Q: What chemical problem does this site on a DnaA N-terminal domain-containing protein, from unclassified Acidobacteriota, pose for a nanobody?

A: Helix and strand present hydrophobic side chains among arginines and aspartates. A binder must cover the greasy surface without burying unpaired charges. All structures and outcomes here are computed by a model, not measured.

Q: The target sequence is: MPAAPLYAILNSEAGGAEPSNRAMTIWDQVLDALRPKMPAEDFRRWFGATAHASDSGDQITVWVPTESIRRHIVLHYGDAIDRALAALGRQNTLVRLIVGGGDEDDEEE

The starting nanobody is: QVQLQESGGGLVQAGDSLRLSCAASGRSISRYLMGWFRQAPGKEREFVAASGYEDYISDSVKGRFTISRNNAKNTVYLQMNSLKPEDTAVYYCVAIEVSDDDDEDFIWLKFYWGQGTQVTVSS

With each chain numbered sequentially, how do they meet?

A: Binder L33, F47, A50 and Y56 surround the target's helical L75. CDR3 reaches across to the strand, where binder F106 pairs its backbone with target L97.

Q: True or false: the A50P+Y56F variant is predicted to bind less tightly than this parent sequence.

A: True, and its pose is uncertain. Both CDR2 residues originally touch target L75, and Y56 hydrogen-bonds to target R71. Phenylalanine lacks that hydroxyl and proline constrains the backbone, so either could be responsible.

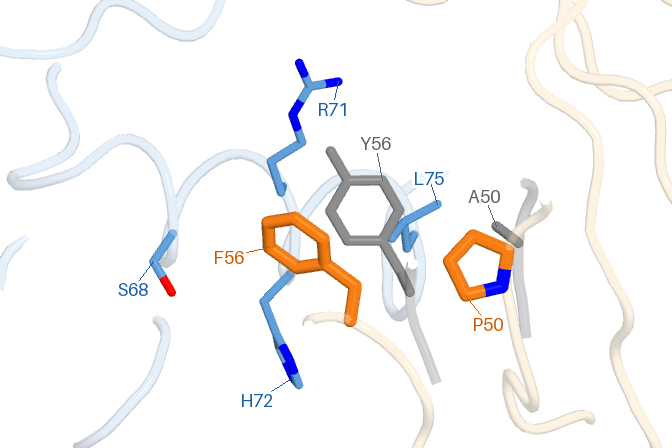
A50P+Y56F overlaid on the parent pose near target R71 and L75, with old side chains gray, new ones orange and target residues blue. These views use one predicted model apiece and draw its polar contacts as dashes; the text counts only contacts that most of the models share.

Q: Describe the change in predicted affinity from D103W+W108Y+F111I in CDR3.

A: It falls, with no reliable pose. Binder D103 has no steady partner, but W108 spans target V74, I81, V95 and L97 and hydrogen-bonds to D82, while F111 covers target G78 and D79. Shrinking both aromatics may loosen this packing.

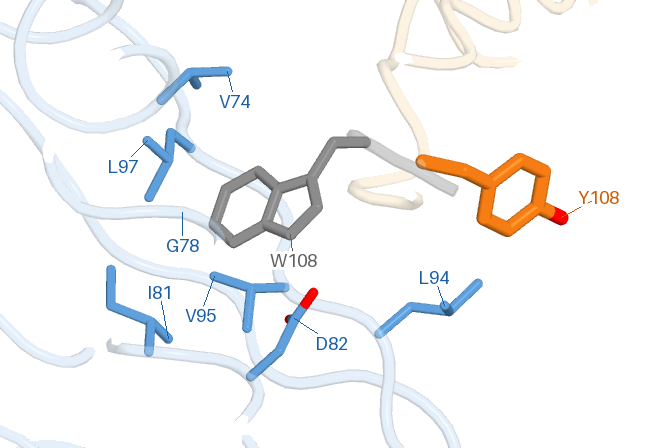
W108Y overlaid on the parent pose near target V74, I81, D82 and L97.

Q: Does F106Y+F111S show enhanced predicted affinity?

A: No, it is greatly diminished, and the placement is unclear. Binder F106 lies against target R70 and V74, where a hydroxyl may need a partner. Serine cannot replace F111's ring over target G78.

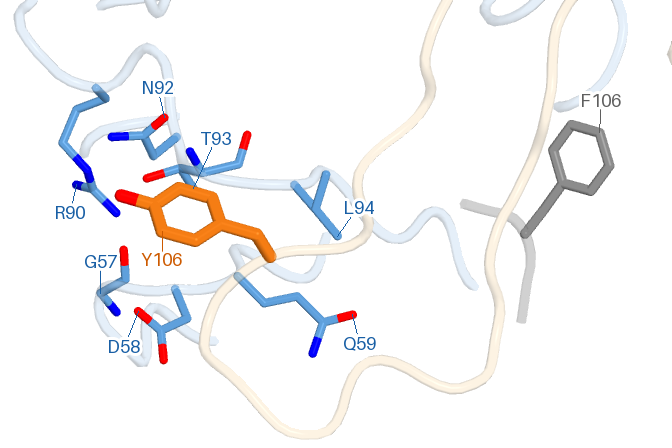
F106Y overlaid on the parent pose, with target D58, Q59 and L94.

Q: Is D101Y+D105Q expected to weaken binding?

A: No, predicted binding is roughly equal. Binder position 101 makes no steady contact either way. Q105 trades the salt bridge with target R96 for a backbone hydrogen bond to R70, suggesting that the bridge is replaceable.

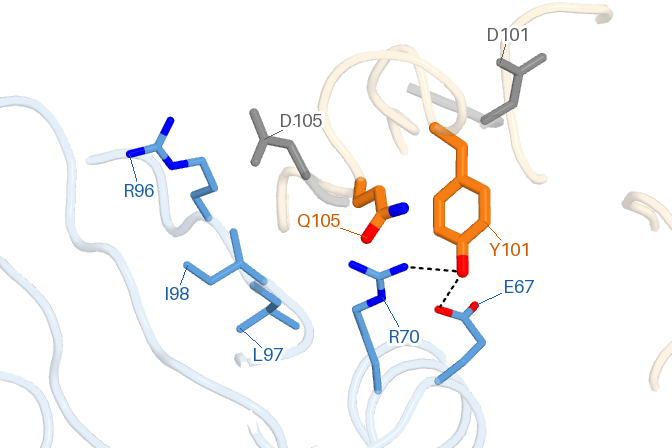
D101Y+D105Q with target E67, R70 and R96.

Q: How does predicted affinity respond to E104F+F111E?

A: It drops sharply, and no pose is dependable. Binder E104's hydrogen bond to target R70 involves backbone and might tolerate substitution. Glutamate at 111, however, would bring negative charge near target D79 and D82, a plausible source of repulsion.

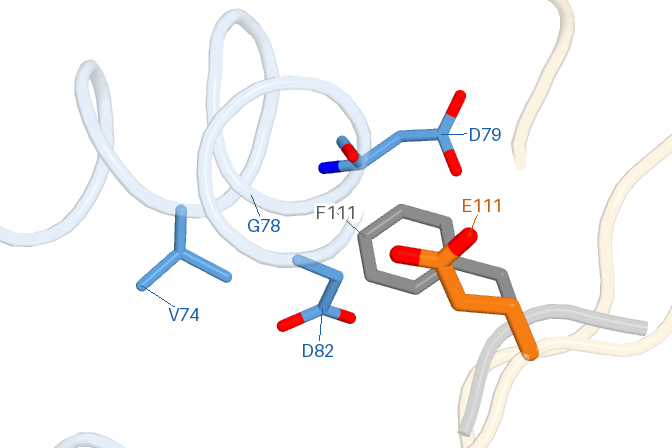
F111E overlaid on the parent pose near target G78, D79 and D82.

Q: Does E104V+F111L improve modelled binding?

A: No, it weakens it, leaving the pose unresolved. Valine removes a charge near target R70. Leucine keeps binder position 111 hydrophobic, but may cover target G78 less well than a flat ring, since glycine leaves the helix backbone exposed.

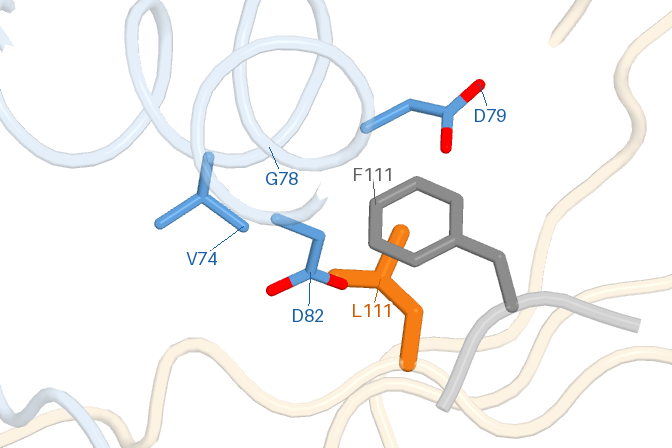
F111L with target V74, G78 and D79.

Q: True or false: A50V+F106Y+I107Y lowers predicted affinity.

A: False; it stays about level. Binder V50 still touches target L75. Y107 leaves target R96 and takes over F106's contacts with R70, V74 and the L97 backbone, adding a hydrogen bond to E67. Y106 moves onto target R96 and I98. The loop appears to slide by one residue.

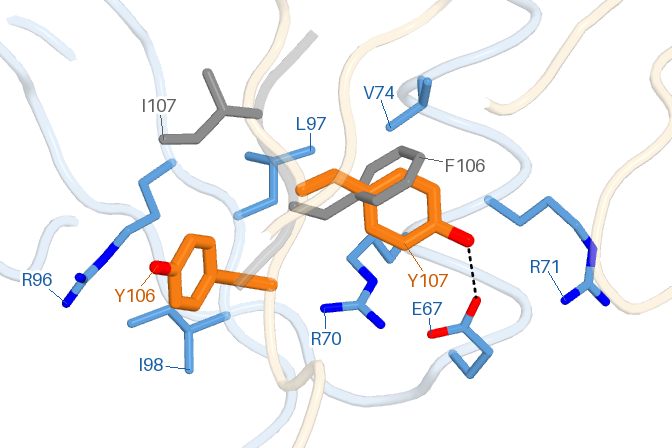
F106Y+I107Y with target E67, R70, R96 and L97.

Q: What happens to predicted affinity with L33A+F106Y?

A: It falls steeply, without a trustworthy pose. Alanine in CDR1 probably loses L33's reach to target L75, while Y106 alters the ring beside target V74. Their effects cannot be separated.

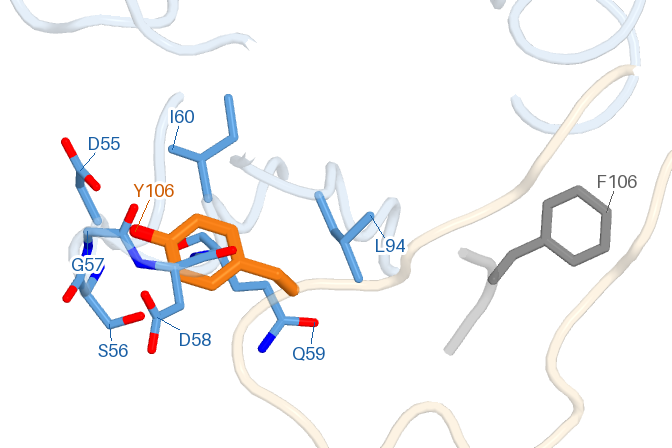
F106Y overlaid on the parent pose, with target D58, Q59 and L94.

Q: Is I107E+W108R predicted to bind more tightly?

A: No, far less tightly, and its position is uncertain. Glutamate could in principle pair with target R96, which binder I107 touches. But arginine puts a charge where W108 meets target V74, I81 and L97, which is probably costly.

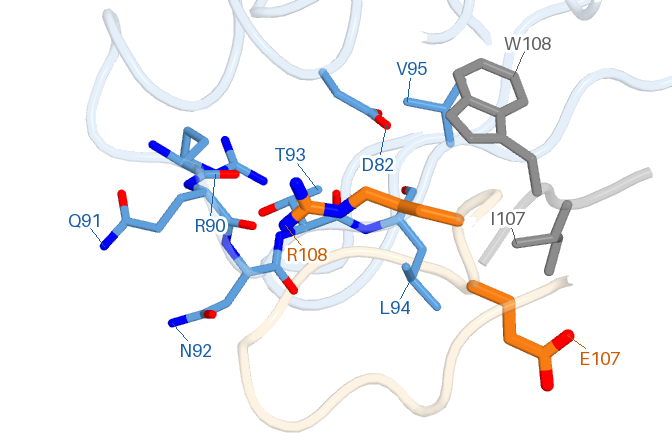
I107E+W108R overlaid on the parent pose near target D82, L94 and V95.

Q: True or false: I107T+L109V weakens predicted binding.

A: False; it strengthens it, and this becomes the parent sequence. Binder T107 only grazes target R96, where isoleucine packs, and position 109 brushes target L94 before and after. Binder Y56 loses its hydrogen bond to target R71. These contacts do not explain the gain.

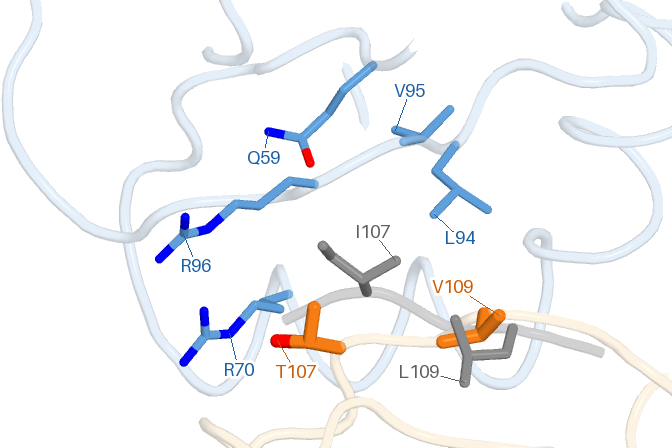
I107T+L109V with target L94, V95 and R96.

Q: Describe the predicted effect of D55T+I57Y+V109L.

A: Affinity falls. Neither CDR2 position makes steady contact before or after, and binder L109 packs more fully against target L94 than valine does. Extra contact is no guarantee of improvement, and the cause remains unclear.

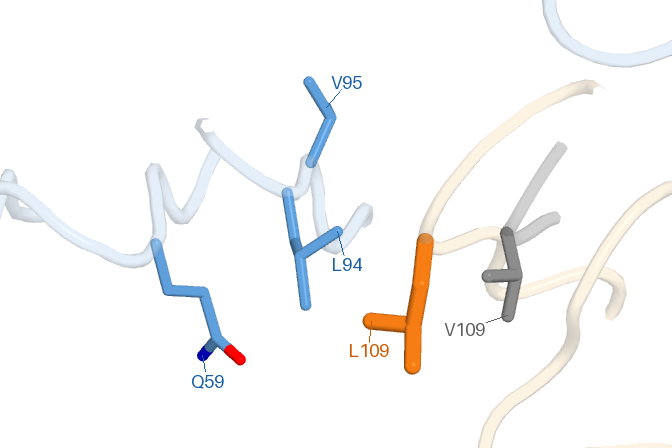
V109L with target Q59, L94 and V95.

Q: Does F106Y+V109L enhance predicted affinity?

A: No, it diminishes it greatly. Binder residue 106 moves from target V74 to R70, while L109 packs against V74 and V95 and pairs with the V95 backbone. Binder R45 gains a salt bridge to target D79 but approaches R83, and binder E104 nears target E67. These like-charge encounters may outweigh the gains.

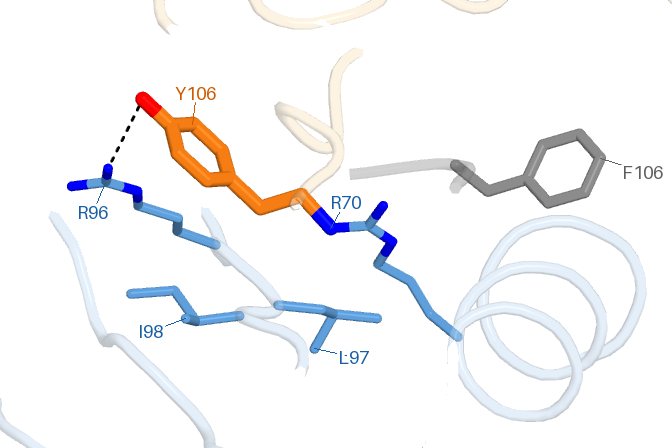
F106Y with target R70, R96 and I98, the parent overlaid on the new pose.

Q: Is F106Y+F111Y expected to bind less tightly?

A: Yes, much less, with no clear pose. The parent's rings lie against target V74, G78 and D79. The added hydroxyls may lack partners in this arrangement, though neither is tested alone.

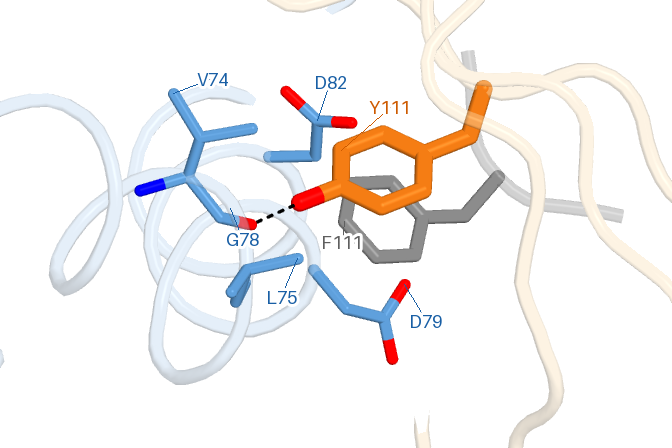
F111Y with target V74, G78 and D79.

Q: How does predicted affinity change with V98D+W108Y?

A: It rises, making this the parent sequence. Binder position 98 has no steady contact either way, but the pose shifts. Y108 leaves tryptophan's place between helix and strand for target L94 and R96. Binder V109 now occupies that groove and pairs with the target V95 backbone, while F106 gains target L75. This new fit may explain the improvement, though neither mutation is isolated.

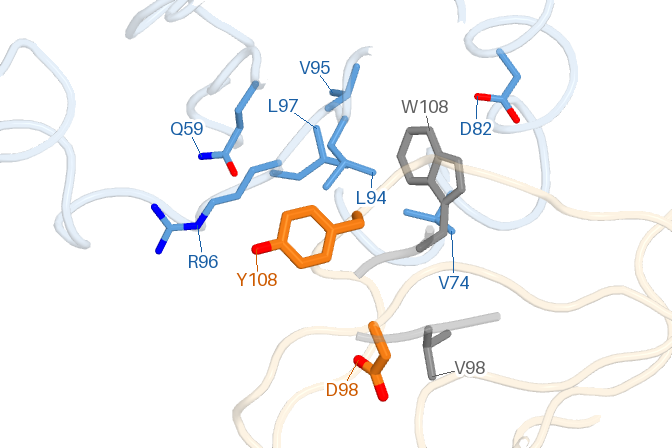
V98D+W108Y with target V74, D82, L94 and R96.

Q: Does I57Y+F106Y+F111Y raise predicted affinity?

A: No, it lowers it sharply. Binder Y57, like isoleucine, has no steady partner. Residue 106 leaves target R71, V74 and L75 for E67, R70 and the strand. Y111 stays over target G78, exchanging a backbone hydrogen bond to D82 for a bond to the V74 backbone. Binder V109 loses target G78, I81 and V95, perhaps costing more than new salt bridges repay.

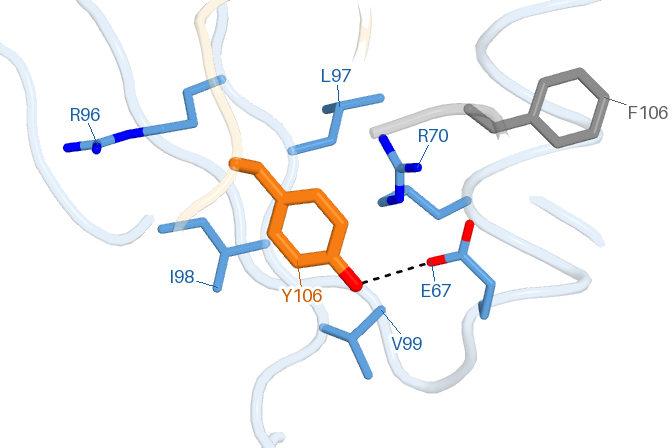
F106Y with target E67, R70, R96 and I98, the parent overlaid on the new pose.

Q: True or false: F106Y+F111Y weakens predicted binding in this parent sequence.

A: True, severely. The pose shifts and binder Y106 has no steady contact. Y111 again bonds to the target V74 backbone, but binder T107 loses its pairing with target L97, and V109 loses target G78 and I81. Salt bridges from binder D98 to target R70 and R71 apparently cannot compensate.

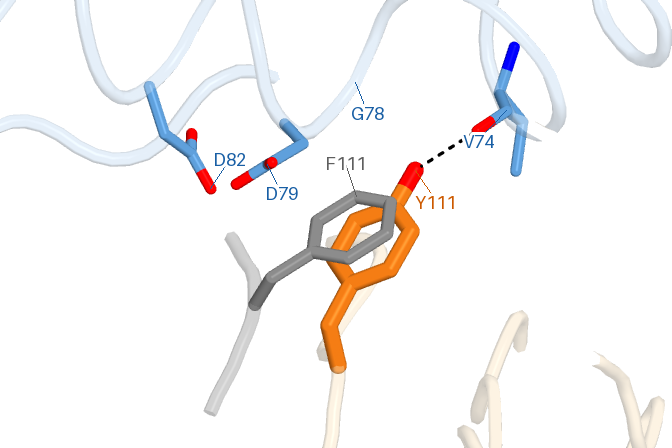
F111Y with target V74, G78 and D82.

Q: Describe the change in predicted affinity from E104D+F106G+Y108W.

A: It plunges, and the pose is uncertain. Aspartate shortens binder E104's reach to its salt-bridge partner, target R70. Glycine removes the ring against target R71, V74 and L75, and tryptophan enlarges the one on L94 and R96. Any could contribute.

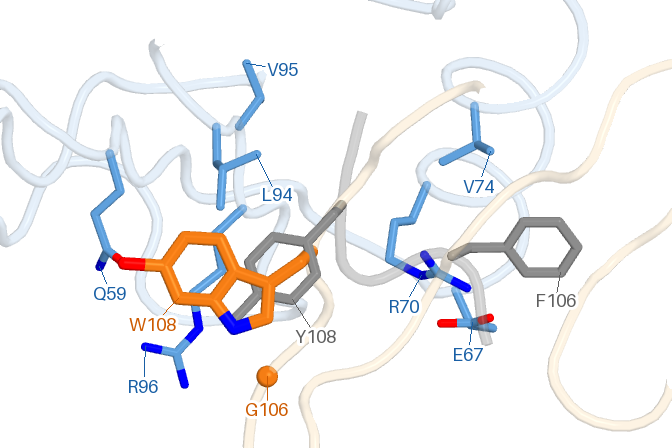
F106G+Y108W with target R70, V74, L94 and R96.

Q: Does I96L+D105L+F106Q enhance modelled binding?

A: No, it is far weaker, with no dependable placement. Binder I96 and F106 both touch target V74, so reshaping one and making the other polar may spoil that packing. Binder D105 only skims target E67 and R70.

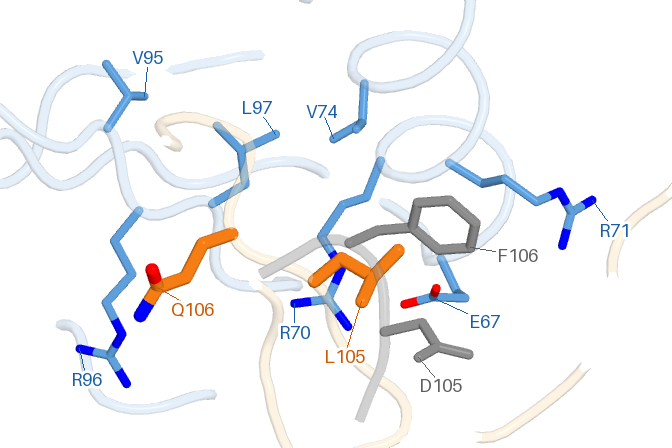
D105L+F106Q overlaid on the parent pose near target R70, R71 and V74.

Q: True or false: D55T+V109L+F111Y is predicted to bind less tightly.

A: False; predicted binding tightens, and these mutations are kept. Binder position 55 still lacks steady contact. L109 retains target I81, V95 and L97 and the backbone pairing, exchanging G78 for V74. Y111 covers target G78 and bonds to the V74 backbone instead of D82. Binder E44 gains a salt bridge to target R83, while R45 no longer crowds that arginine. Both V109L and F111Y also occur in weaker variants, so their value seems to depend on context.

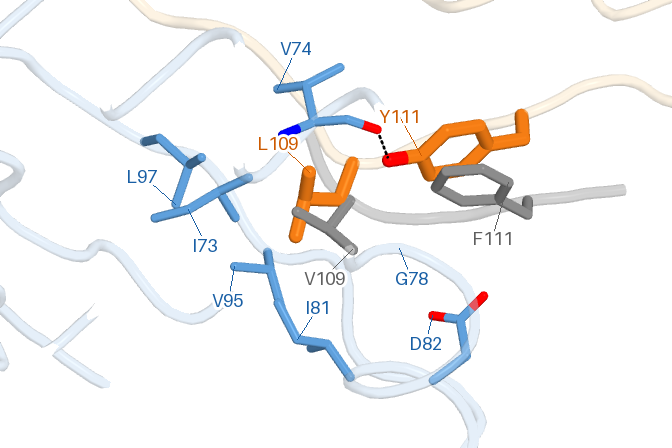
V109L+F111Y with target V74, G78, I81 and V95.

Q: Which design ranks best overall?

A: That variant, with a confident modelled interface and far stronger predicted binding than the start. It carries D55T+V98D+I107T+W108Y+F111Y, with leucine restored at 109.

Its sequence is: QVQLQESGGGLVQAGDSLRLSCAASGRSISRYLMGWFRQAPGKEREFVAASGYETYISDSVKGRFTISRNNAKNTVYLQMNSLKPEDTAVYYCVAIEDSDDDDEDFTYLKYYWGQGTQVTVSS

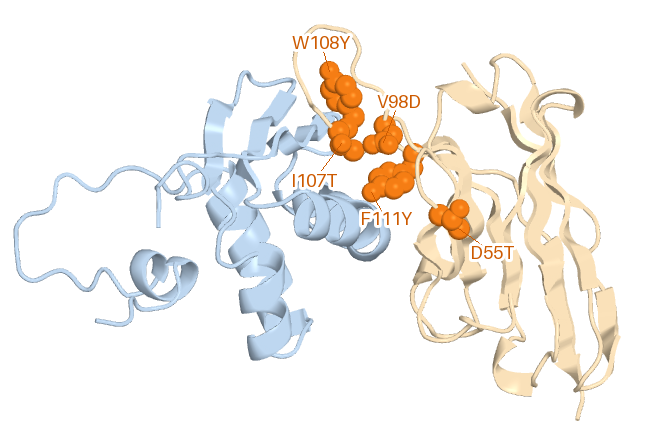
The final complex, with the target pale blue, the binder pale orange and side chains that differ from the start as orange spheres.

Q: What does this target want from a binder?

A: The predictions favor a CDR3 that pairs along the target strand, with binder T107 against L97 and binder L109 against V95. Position 109 suits an aliphatic side chain among target V74, I81, V95 and L97. Binder F106 and Y108 lay rings across target R96 and its neighbors, and position 111 favors a ring over target G78. Binder F37, F47 and Y56 cover target L75. Around this core, binder E44, D98 and D105 meet target R83, R71 and R70, and binder R45 meets target D79.

The predictions discourage charge in the hydrophobic groove, non-aromatic residues at binder 111 and replacing F106, although each is tested only alongside other mutations. Tyrosine at 106 accompanies a large predicted loss in every variant except the one with A50V+I107Y. Extra salt bridges appear to be a poor trade for lost groove packing or backbone pairing.